The target is a protein from Nitrospira that contains the putative catalytic core domain of a MazG NTP pyrophosphohydrolase. Its site is a mostly helical surface where acidic and polar side chains mix with aromatic and aliphatic ones.

Target sequence: MDANELSVVRGLINEAGRWHRESIAAHERGDDVGFNHAQEMFLRFGERINEMLGMTPPNWDEVVRLSEELSSATPKSL

The binder is an antibody Fv, starting as: VH: EVQLQQSGAELVKPGASVKLSCTSSGFTSTSKYVQWVKQRPEEGLEWIGRINTGNGNTKYDPKFQGKATITVDTSSNTAYLQLNSLTSEDTALYYCTRGKYYNLFTMQYWGQGTLVTVSA VL: DIQMTQSPASLSASVGETVTITCRASGNIGKFLSWFQQKQGKSPQLLVYSAYYLADGVPSRFSGSGSGTQYSLKINSLQPEDFGTYYCQHHSGYLPTFGGGTKLEIK

The two are predicted to dock like this:
């Protein structure tokens, strides 16, 4: 994977993680429409990640693991 | 391996209450939400409600408001379903279920079910 | 309020046949649909989630399809162990509901 492809994949992983976190936040505030939208966005970015990484069949646990790994490179409140 | 262990069968009289338990083990990548499903004999599945095990927030099917109360004890990784004012319509198998972390409300993991029999 | 209408209610087929079970939602559920198999006396088991993805350990002869309000479960090359009852269920943020079930009997 070249540097440009790696940069695209990192961007997709970051977006997938962002939407996954937003889906939790939307649910917790009672926003059903926002939850569905966030989950749809997570799936779209996750599908691109699976495709680009050649994960056949799709490996959603790996998408989440990569997203958490990328997020821990940036400090976050727990 | 994620496992959901449910409490044993209950034989109860009309008007009584019961409290069913569901203890989770082996989880590292599961949804924090525990959901409960009812199945009457020879019938389909009904969603009762769910609880966020981190903060105790619940959501119920309106048909179960007042009938069902879902709680959690985080120190024991146990969720509870309390059923009140039991009638013969409450005779059913009750399942707890959890999803995977990445898709919060899927029902990947199921307990073995708890049979509640309401008998005069 | 999203209602799931599942068809057929029952189905008989021979080993080796391909069968399709359908599920219609009364509103758009955004591909958040699961398929379950329940064998007599056992807990339901997840087959498909998010309309398309096989759960762990599910044979590739199972596949899900659909979007919006119309979804299908296809079983290619039916095996003796595939008999049982099949349910759809949406797992969107709306109040979740199950389809009425499809009893699959093997001839």
């Amino acid at each position: 994977m070249d540097a440009n492809e790696l940069s695209v994949v990192r961007g997709l992983i970051n977006e997938a993680g962002r939407w996954h976190r937003e889906s939790i936040a939307a649910h917790e505030r009672g926003d059903d429409v926002g939850f569905n939208h966030a989950q749809e966005m997570f799936l779209r970015f996750g599908e691109r990640i699976n495709e680009m990484l050649g994960m056949t069949p799709p490996n959603w646990d790996e998408v989440v693991r990569l997203s958490e790994e990328l997020s821990s490179a940036t400090p976050k409140s727990l | 391996e994620v496992q959901l262990q449910q409490s044993g069968a209950e034989l109860v009289k009309p008007g009584a209450s019961v409290k069913l338990s569901c203890t989770s083990s082996g989880f590292t990548s599961t949804s924090k939400y525990v959901q409960w499903v009812k199945q009457r004999p020879e019938e389909g599945l009904e969603w009762i409600g769910r609880i966020n095990t981190g903060n105790g927030n619940t959501k119920y099917d309106p048909k179960f408001q007042g009938k069902a109360t879902i709680t959690v004890d985080t120190s024991s990784n146990t969720a509870y379903l309390q059923l009140n004012s039991l009638t013969s319509e409450d005779t059913a198998l009750y399942y707890c279920t959890r999803g995977k972390y990445y898709n919060l409300f899927t029902m990947q993991y199921w307990g073995q079910g708890t049979l509640v029999t309401v008998s005069a | 309020d999203i209602q799931m209408t599942q068809s057929p209610a029952s189905l008989s087929a021979s080993v080796g046949e391909t069968v399709t079970i359908t599920c219609r939602a009364s509103g758009n559920i955004g591909k958040f649909l699961s398929w379950f198999q329940q064998k007599q006396g056992k807990s339901p088991q997840l087959l498909v989630y998010s309309a398309y993805y096989l759960a762990d350990g599910v044979p590739s002869r199972f596949s899900g399809s659909g979007s919006g309000t119309q979804y299908s479960l296809k079983i290619n090359s039916l095996q003796p162990e595939d008999f049982g009852t099949y349910y759809c269920q949406h797992h969107s943020g709306y109040l979740p509901t199950f389809g009425g079930g499809t009893k699959l009997e093997i001839k």

Numbering runs sequentially along each chain, without an antibody scheme. Binder residues are marked heavy or light, and all others belong to the target. Every structure and effect described here is computed rather than measured. Each design is built on and compared with the best one so far, called the template.

Problem: Do heavy F105L, light F32V and light G93F make a better binder?

Solution: No, a worse one is predicted. In the template, heavy F105 rests against target H27 and F35, light F32 meets N36 and Q39, and the light G93 backbone hydrogen-bonds to N36. The variant cannot be placed reliably, so the cause is unclear.

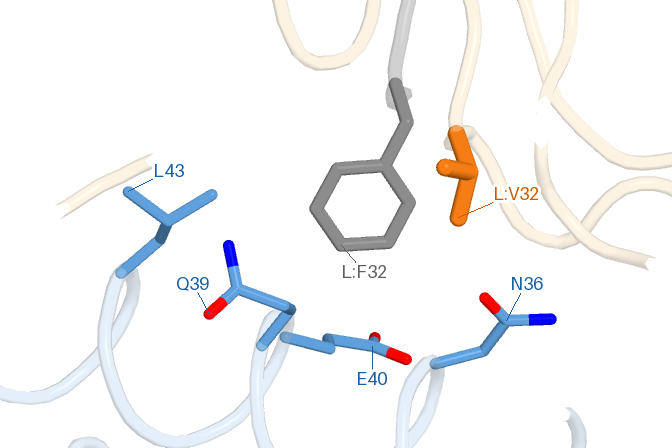
Light F32V near target N36 and Q39, with the old side chain gray, the new one orange and target residues blue. Throughout, dashed lines are the polar contacts of just the one model drawn; the discussion ignores those that don't recur across predictions.

Problem: Only improvements are kept. Does heavy Y33F qualify?

Solution: It doesn't; predicted binding is flat. Removing the hydroxyl costs a hydrogen bond to target E28, while the ring stays against H27. That bond appears dispensable here.

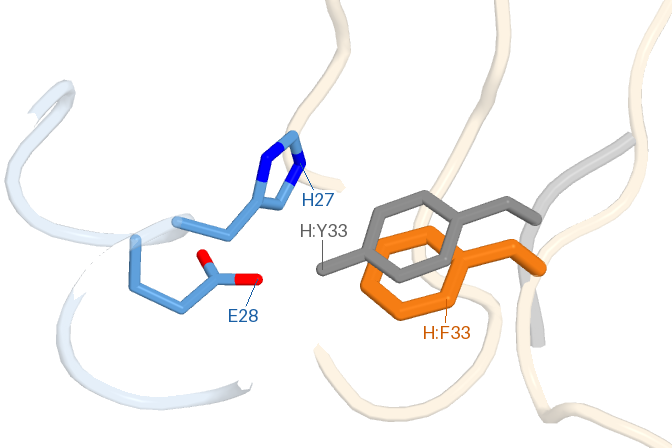
Heavy Y33F beside target H27 and E28.

Problem: What do heavy Y33S and light S50N do to affinity?

Solution: They raise predicted affinity, and both enter the template. Heavy S33 only grazes target H27 and loses the E28 bond, but heavy N52 switches its hydrogen bond from E28 to H27, and heavy N55 gains one to the E28 backbone. The longer light N50 also fits against L43, which serine hardly reaches. Either substitution could be responsible.

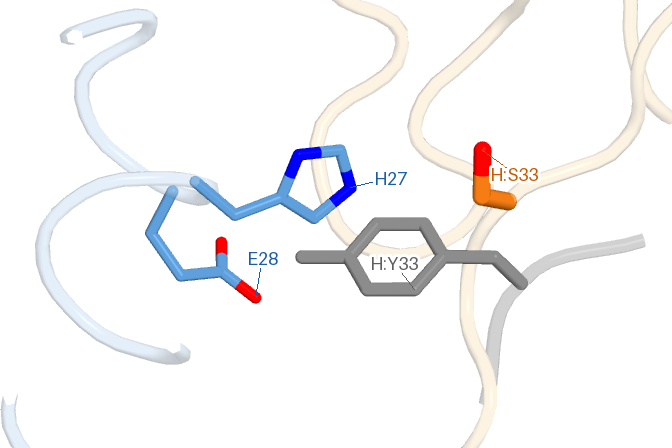
Heavy Y33S with target H27 and E28.

Problem: Are heavy K59Y and heavy Y101S deleterious to binding?

Solution: Yes, the pair is predicted to be deleterious. Neutral heavy Y59 cannot keep lysine's salt bridge to target D32. Heavy S101 gives up tyrosine's packing against H20 and V64 and its hydrogen bond to E68. Either loss may matter.

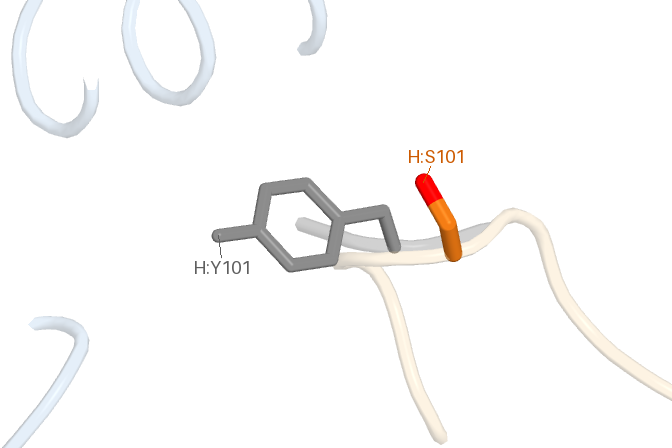
Heavy Y101S, with the old binder laid onto the new pose and no target residue close enough to draw.

Problem: Quick question: does heavy N55Y improve binding?

Solution: No, modelled binding stays about the same. The ring lies against target E28, replacing hydrogen bonds to its side chain and backbone, and heavy N57 and heavy Y101 lose bonds too. The new packing may offset these losses.

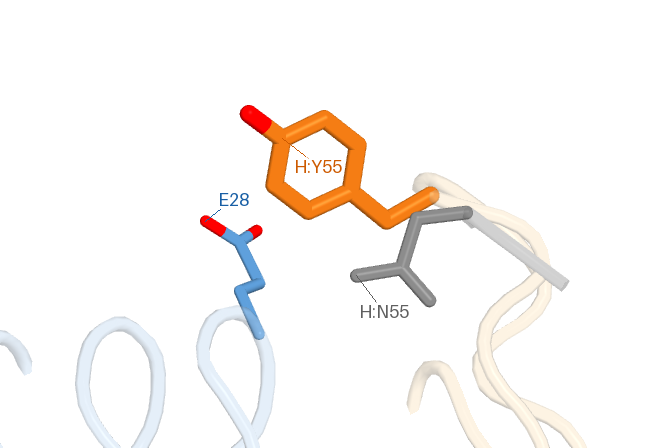
Heavy N55Y next to target E28.

Problem: Do heavy Y102F, light Y53S and light G93N make a better binder?

Solution: No, the prediction is worse. In the template, heavy Y102 sits among target F42, W60, D61 and V64, while light Y53 bonds to E47 and covers P58 and W60. Serine probably cannot span that gap, but without a trustworthy pose, none of the three substitutions can be singled out.

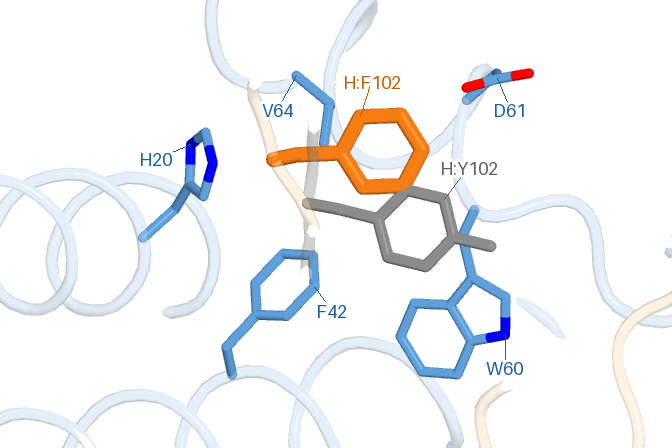
Heavy Y102F among target H20, F42, W60, D61 and V64.

Problem: Do heavy F105T, light Y53V and light G93Q qualify as an improvement?

Solution: They don't; predicted binding goes down. Heavy T105 keeps target F35 but loses H27, and light V53 keeps W60 but loses P58 and E47, which light Y52 picks up. Light Q93 loses the backbone bond to N36. Shrinking two aromatic side chains plausibly leaves this surface less well covered.

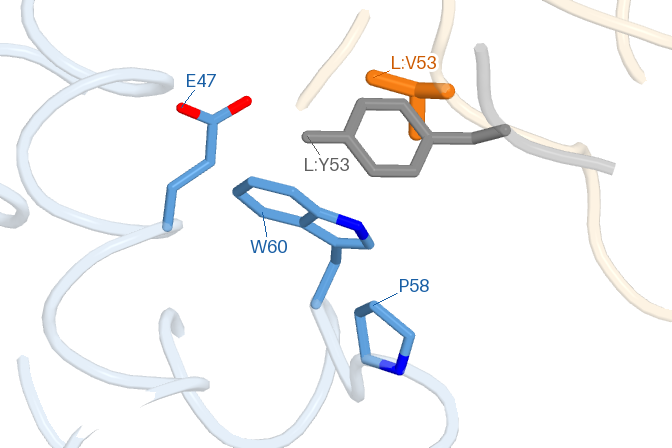
Light Y53V near target E47, P58 and W60.

Problem: What do heavy N55D and light G93L do to affinity?

Solution: They lower predicted affinity sharply, and no dependable pose emerges. Aspartate would put a negative charge where heavy N55 hydrogen-bonds to the acidic target E28, and leucine might disturb the light G93 backbone bond to N36. Both explanations are inferences.

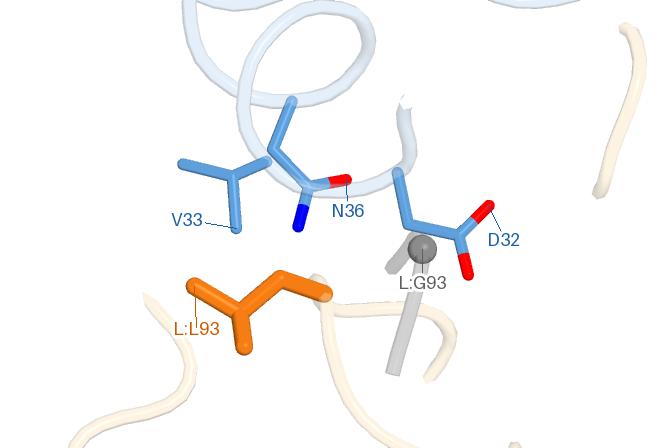
Light G93L, laid onto the earlier design's pose, near target D32, V33 and N36.

Problem: Is heavy Y101D deleterious to binding?

Solution: No, it is predicted to be neutral. Aspartate only brushes target H20 and gives up V64 and E68. A new salt bridge between heavy K32 and target E28 may compensate.

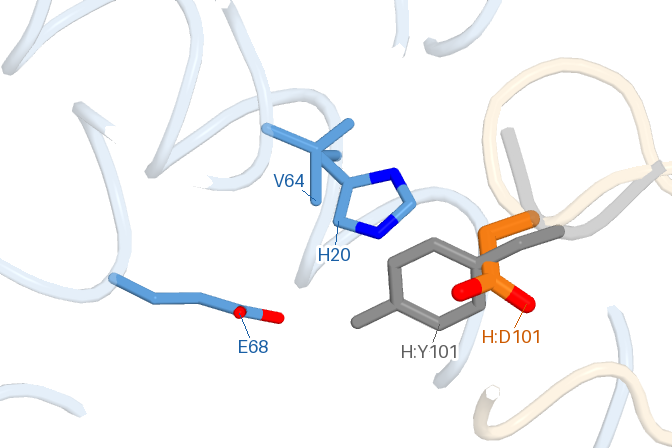
Heavy Y101D with target H20, V64 and E68.

Problem: Does heavy Y101E help the antibody bind?

Solution: Yes, predicted binding goes up, and the substitution joins the template. The contacts do not explain why: this CDR-H3 residue loses tyrosine's packing and hydrogen bond, and brings a negative charge close to the likewise negative target E68.

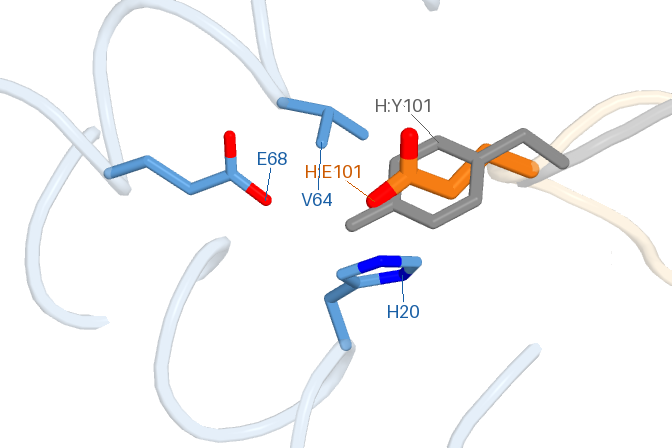
Heavy Y101E with target H20, V64 and E68.

Problem: Does light G93Y make a better binder?

Solution: No, it is modelled as a worse one. Glycine in CDR-L3 skims target D32 and N36, whereas tyrosine presses against D32 and V33, and light F32 loses its contact with Q39. The added bulk may keep neighbouring residues from settling.

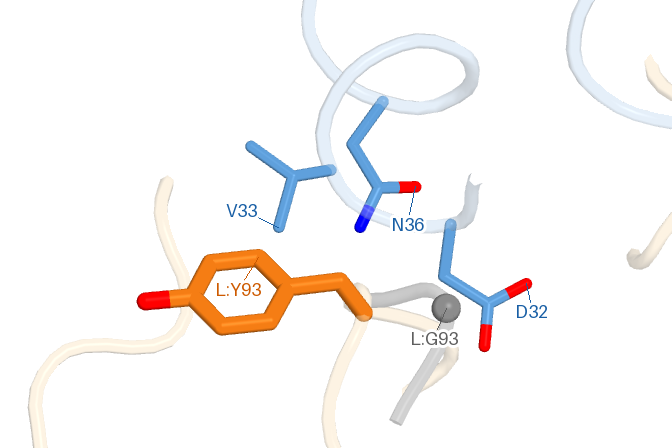
Light G93Y beside target D32, V33 and N36.

Problem: Do heavy E101K and heavy Y102R earn a place in the template?

Solution: They don't; predicted binding falls steeply, with no reliable pose. Heavy Y102 in the template lies against target F42, W60 and D61, its backbone bonded to Q39. Arginine may suit that largely hydrophobic patch poorly, though the neighbouring charge reversal could also contribute.

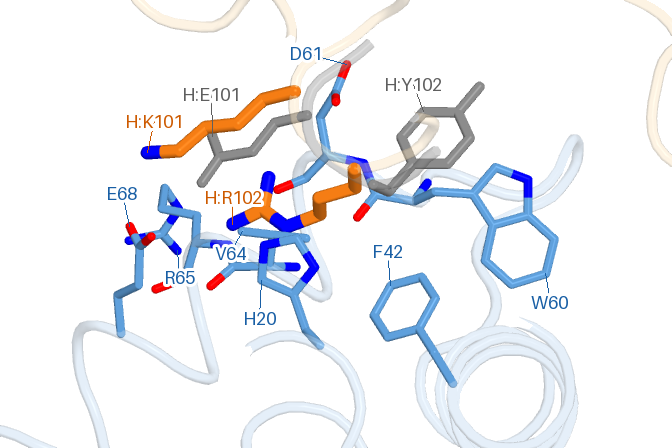
Heavy E101K and heavy Y102R, laid onto the earlier design's pose, near target F42, W60, R65 and E68.

Problem: What do heavy N55L and heavy Y102N do to affinity?

Solution: They greatly lower computed affinity. Heavy L55 touches target E28 but loses the bond to its backbone. Heavy N102 retains only W60, and light N50 leaves L43. The missing ring is a likely cause, although it is not tested alone.

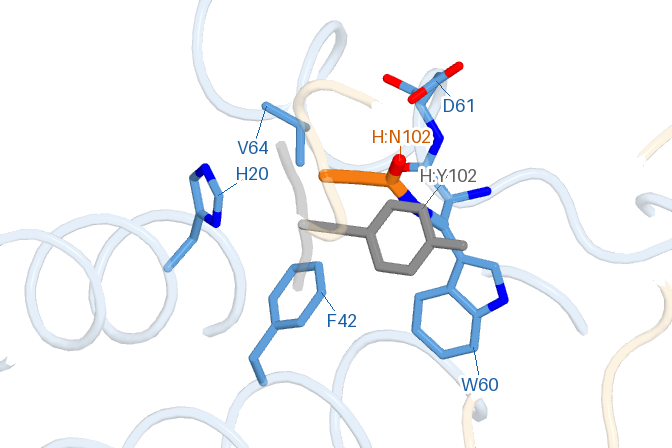
Heavy Y102N among target F42, W60, D61 and V64.

Problem: Are light Y49G and light G93F deleterious to binding?

Solution: Yes, according to the prediction. The framework residue light Y49 both packs against and hydrogen-bonds to target W60, and glycine does neither. Light F93 leans on D32 and V33 much as tyrosine does there, so both substitutions may cost something.

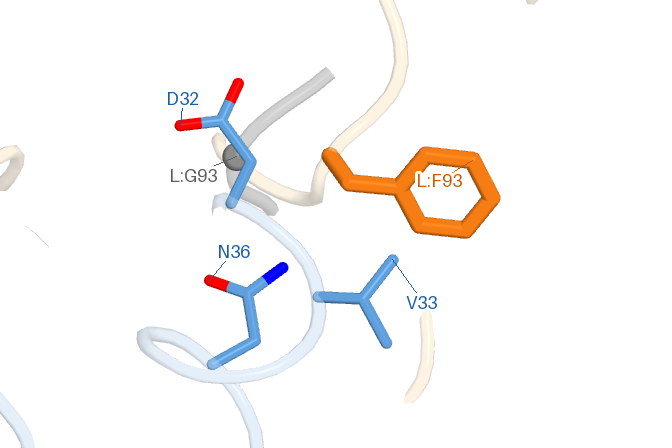
Light G93F near target D32, V33 and N36.

Problem: Does heavy K32Y strengthen binding?

Solution: No, the design is predicted to bind worse. This CDR-H1 position loses its backbone hydrogen bond to target H27, and the ring scarcely reaches that residue. Heavy N57, heavy Y102 and light Y49 also lose contacts, suggesting a disturbance across the interface.

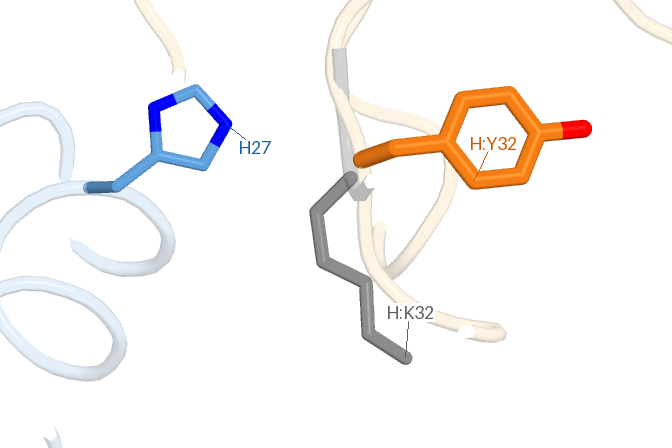
Heavy K32Y next to target H27.

Problem: Do light Y49S, light S92T and light G93D make a better binder?

Solution: No, a worse one is expected. Light S49 lets go of target W60, and light T92 loses serine's backbone bond to N36. Light D93 sits against target D32, where the like charges may repel.

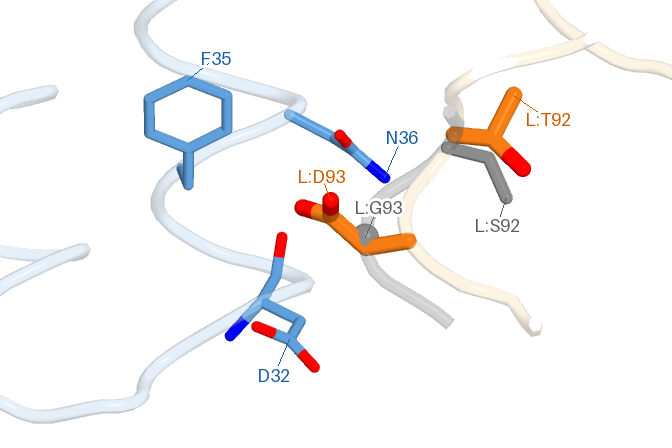
Light G93D and light S92T near target D32, F35 and N36.

Problem: Do heavy S33Y, heavy T106V and light F32L qualify as an improvement?

Solution: They do; predicted binding rises greatly, and all three are kept. The restored heavy Y33 again meets target H27 and bonds to E28. Light L32 keeps Q39 but releases N36, and heavy 106 has no stable target contact before or after. The pose shifts, bringing heavy R50 against H27 and moving heavy N52 from H27 to E28. The gain may reflect this rearrangement and cannot be assigned to one substitution.

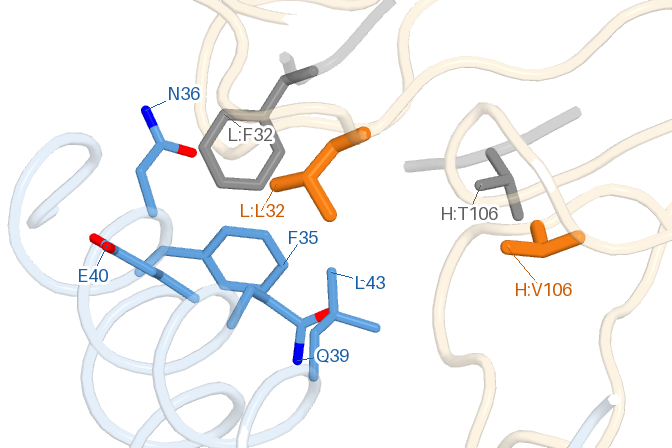
Light F32L and heavy T106V with target F35, N36, Q39 and L43.

This last design is the best overall, with a confidently modelled interface and far better predicted binding than the start. It carries heavy Y101E, heavy T106V, light F32L and light S50N, with heavy 33 back to tyrosine.

Final sequence: VH: EVQLQQSGAELVKPGASVKLSCTSSGFTSTSKYVQWVKQRPEEGLEWIGRINTGNGNTKYDPKFQGKATITVDTSSNTAYLQLNSLTSEDTALYYCTRGKEYNLFVMQYWGQGTLVTVSA VL: DIQMTQSPASLSASVGETVTITCRASGNIGKLLSWFQQKQGKSPQLLVYNAYYLADGVPSRFSGSGSGTQYSLKINSLQPEDFGTYYCQHHSGYLPTFGGGTKLEIK

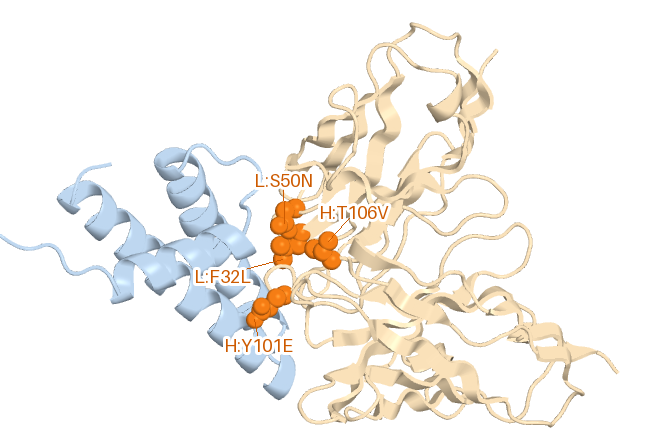
The final complex, target pale blue and binder pale orange, with side chains that differ from the start as orange spheres.

The predictions favor hydrogen-bond donors around target E28, supplied by heavy Y33, heavy N52, heavy N55 and heavy N57, and a positive heavy K59 opposite D32. They favor large hydrophobic side chains in CDR-H3: heavy Y102 against H20, W60 and V64, heavy L104 against I24 and F35, and heavy F105 against H27 and F35. Glutamate is preferred at heavy 101, for reasons the contacts leave open.

On the other chain, the favored design keeps aromatic light Y49 and light Y53 by the target loop around P57, with light N50 against L43 and light L32 against Q39. Light G93, whose backbone bonds to N36, is best left alone: every design replacing it fares worse, though only tyrosine is tested by itself. The combined substitutions also argue against an acid facing E28 or D32, and against trading the aromatic rings at heavy 102, heavy 105, light 49 and light 53 for smaller or charged side chains.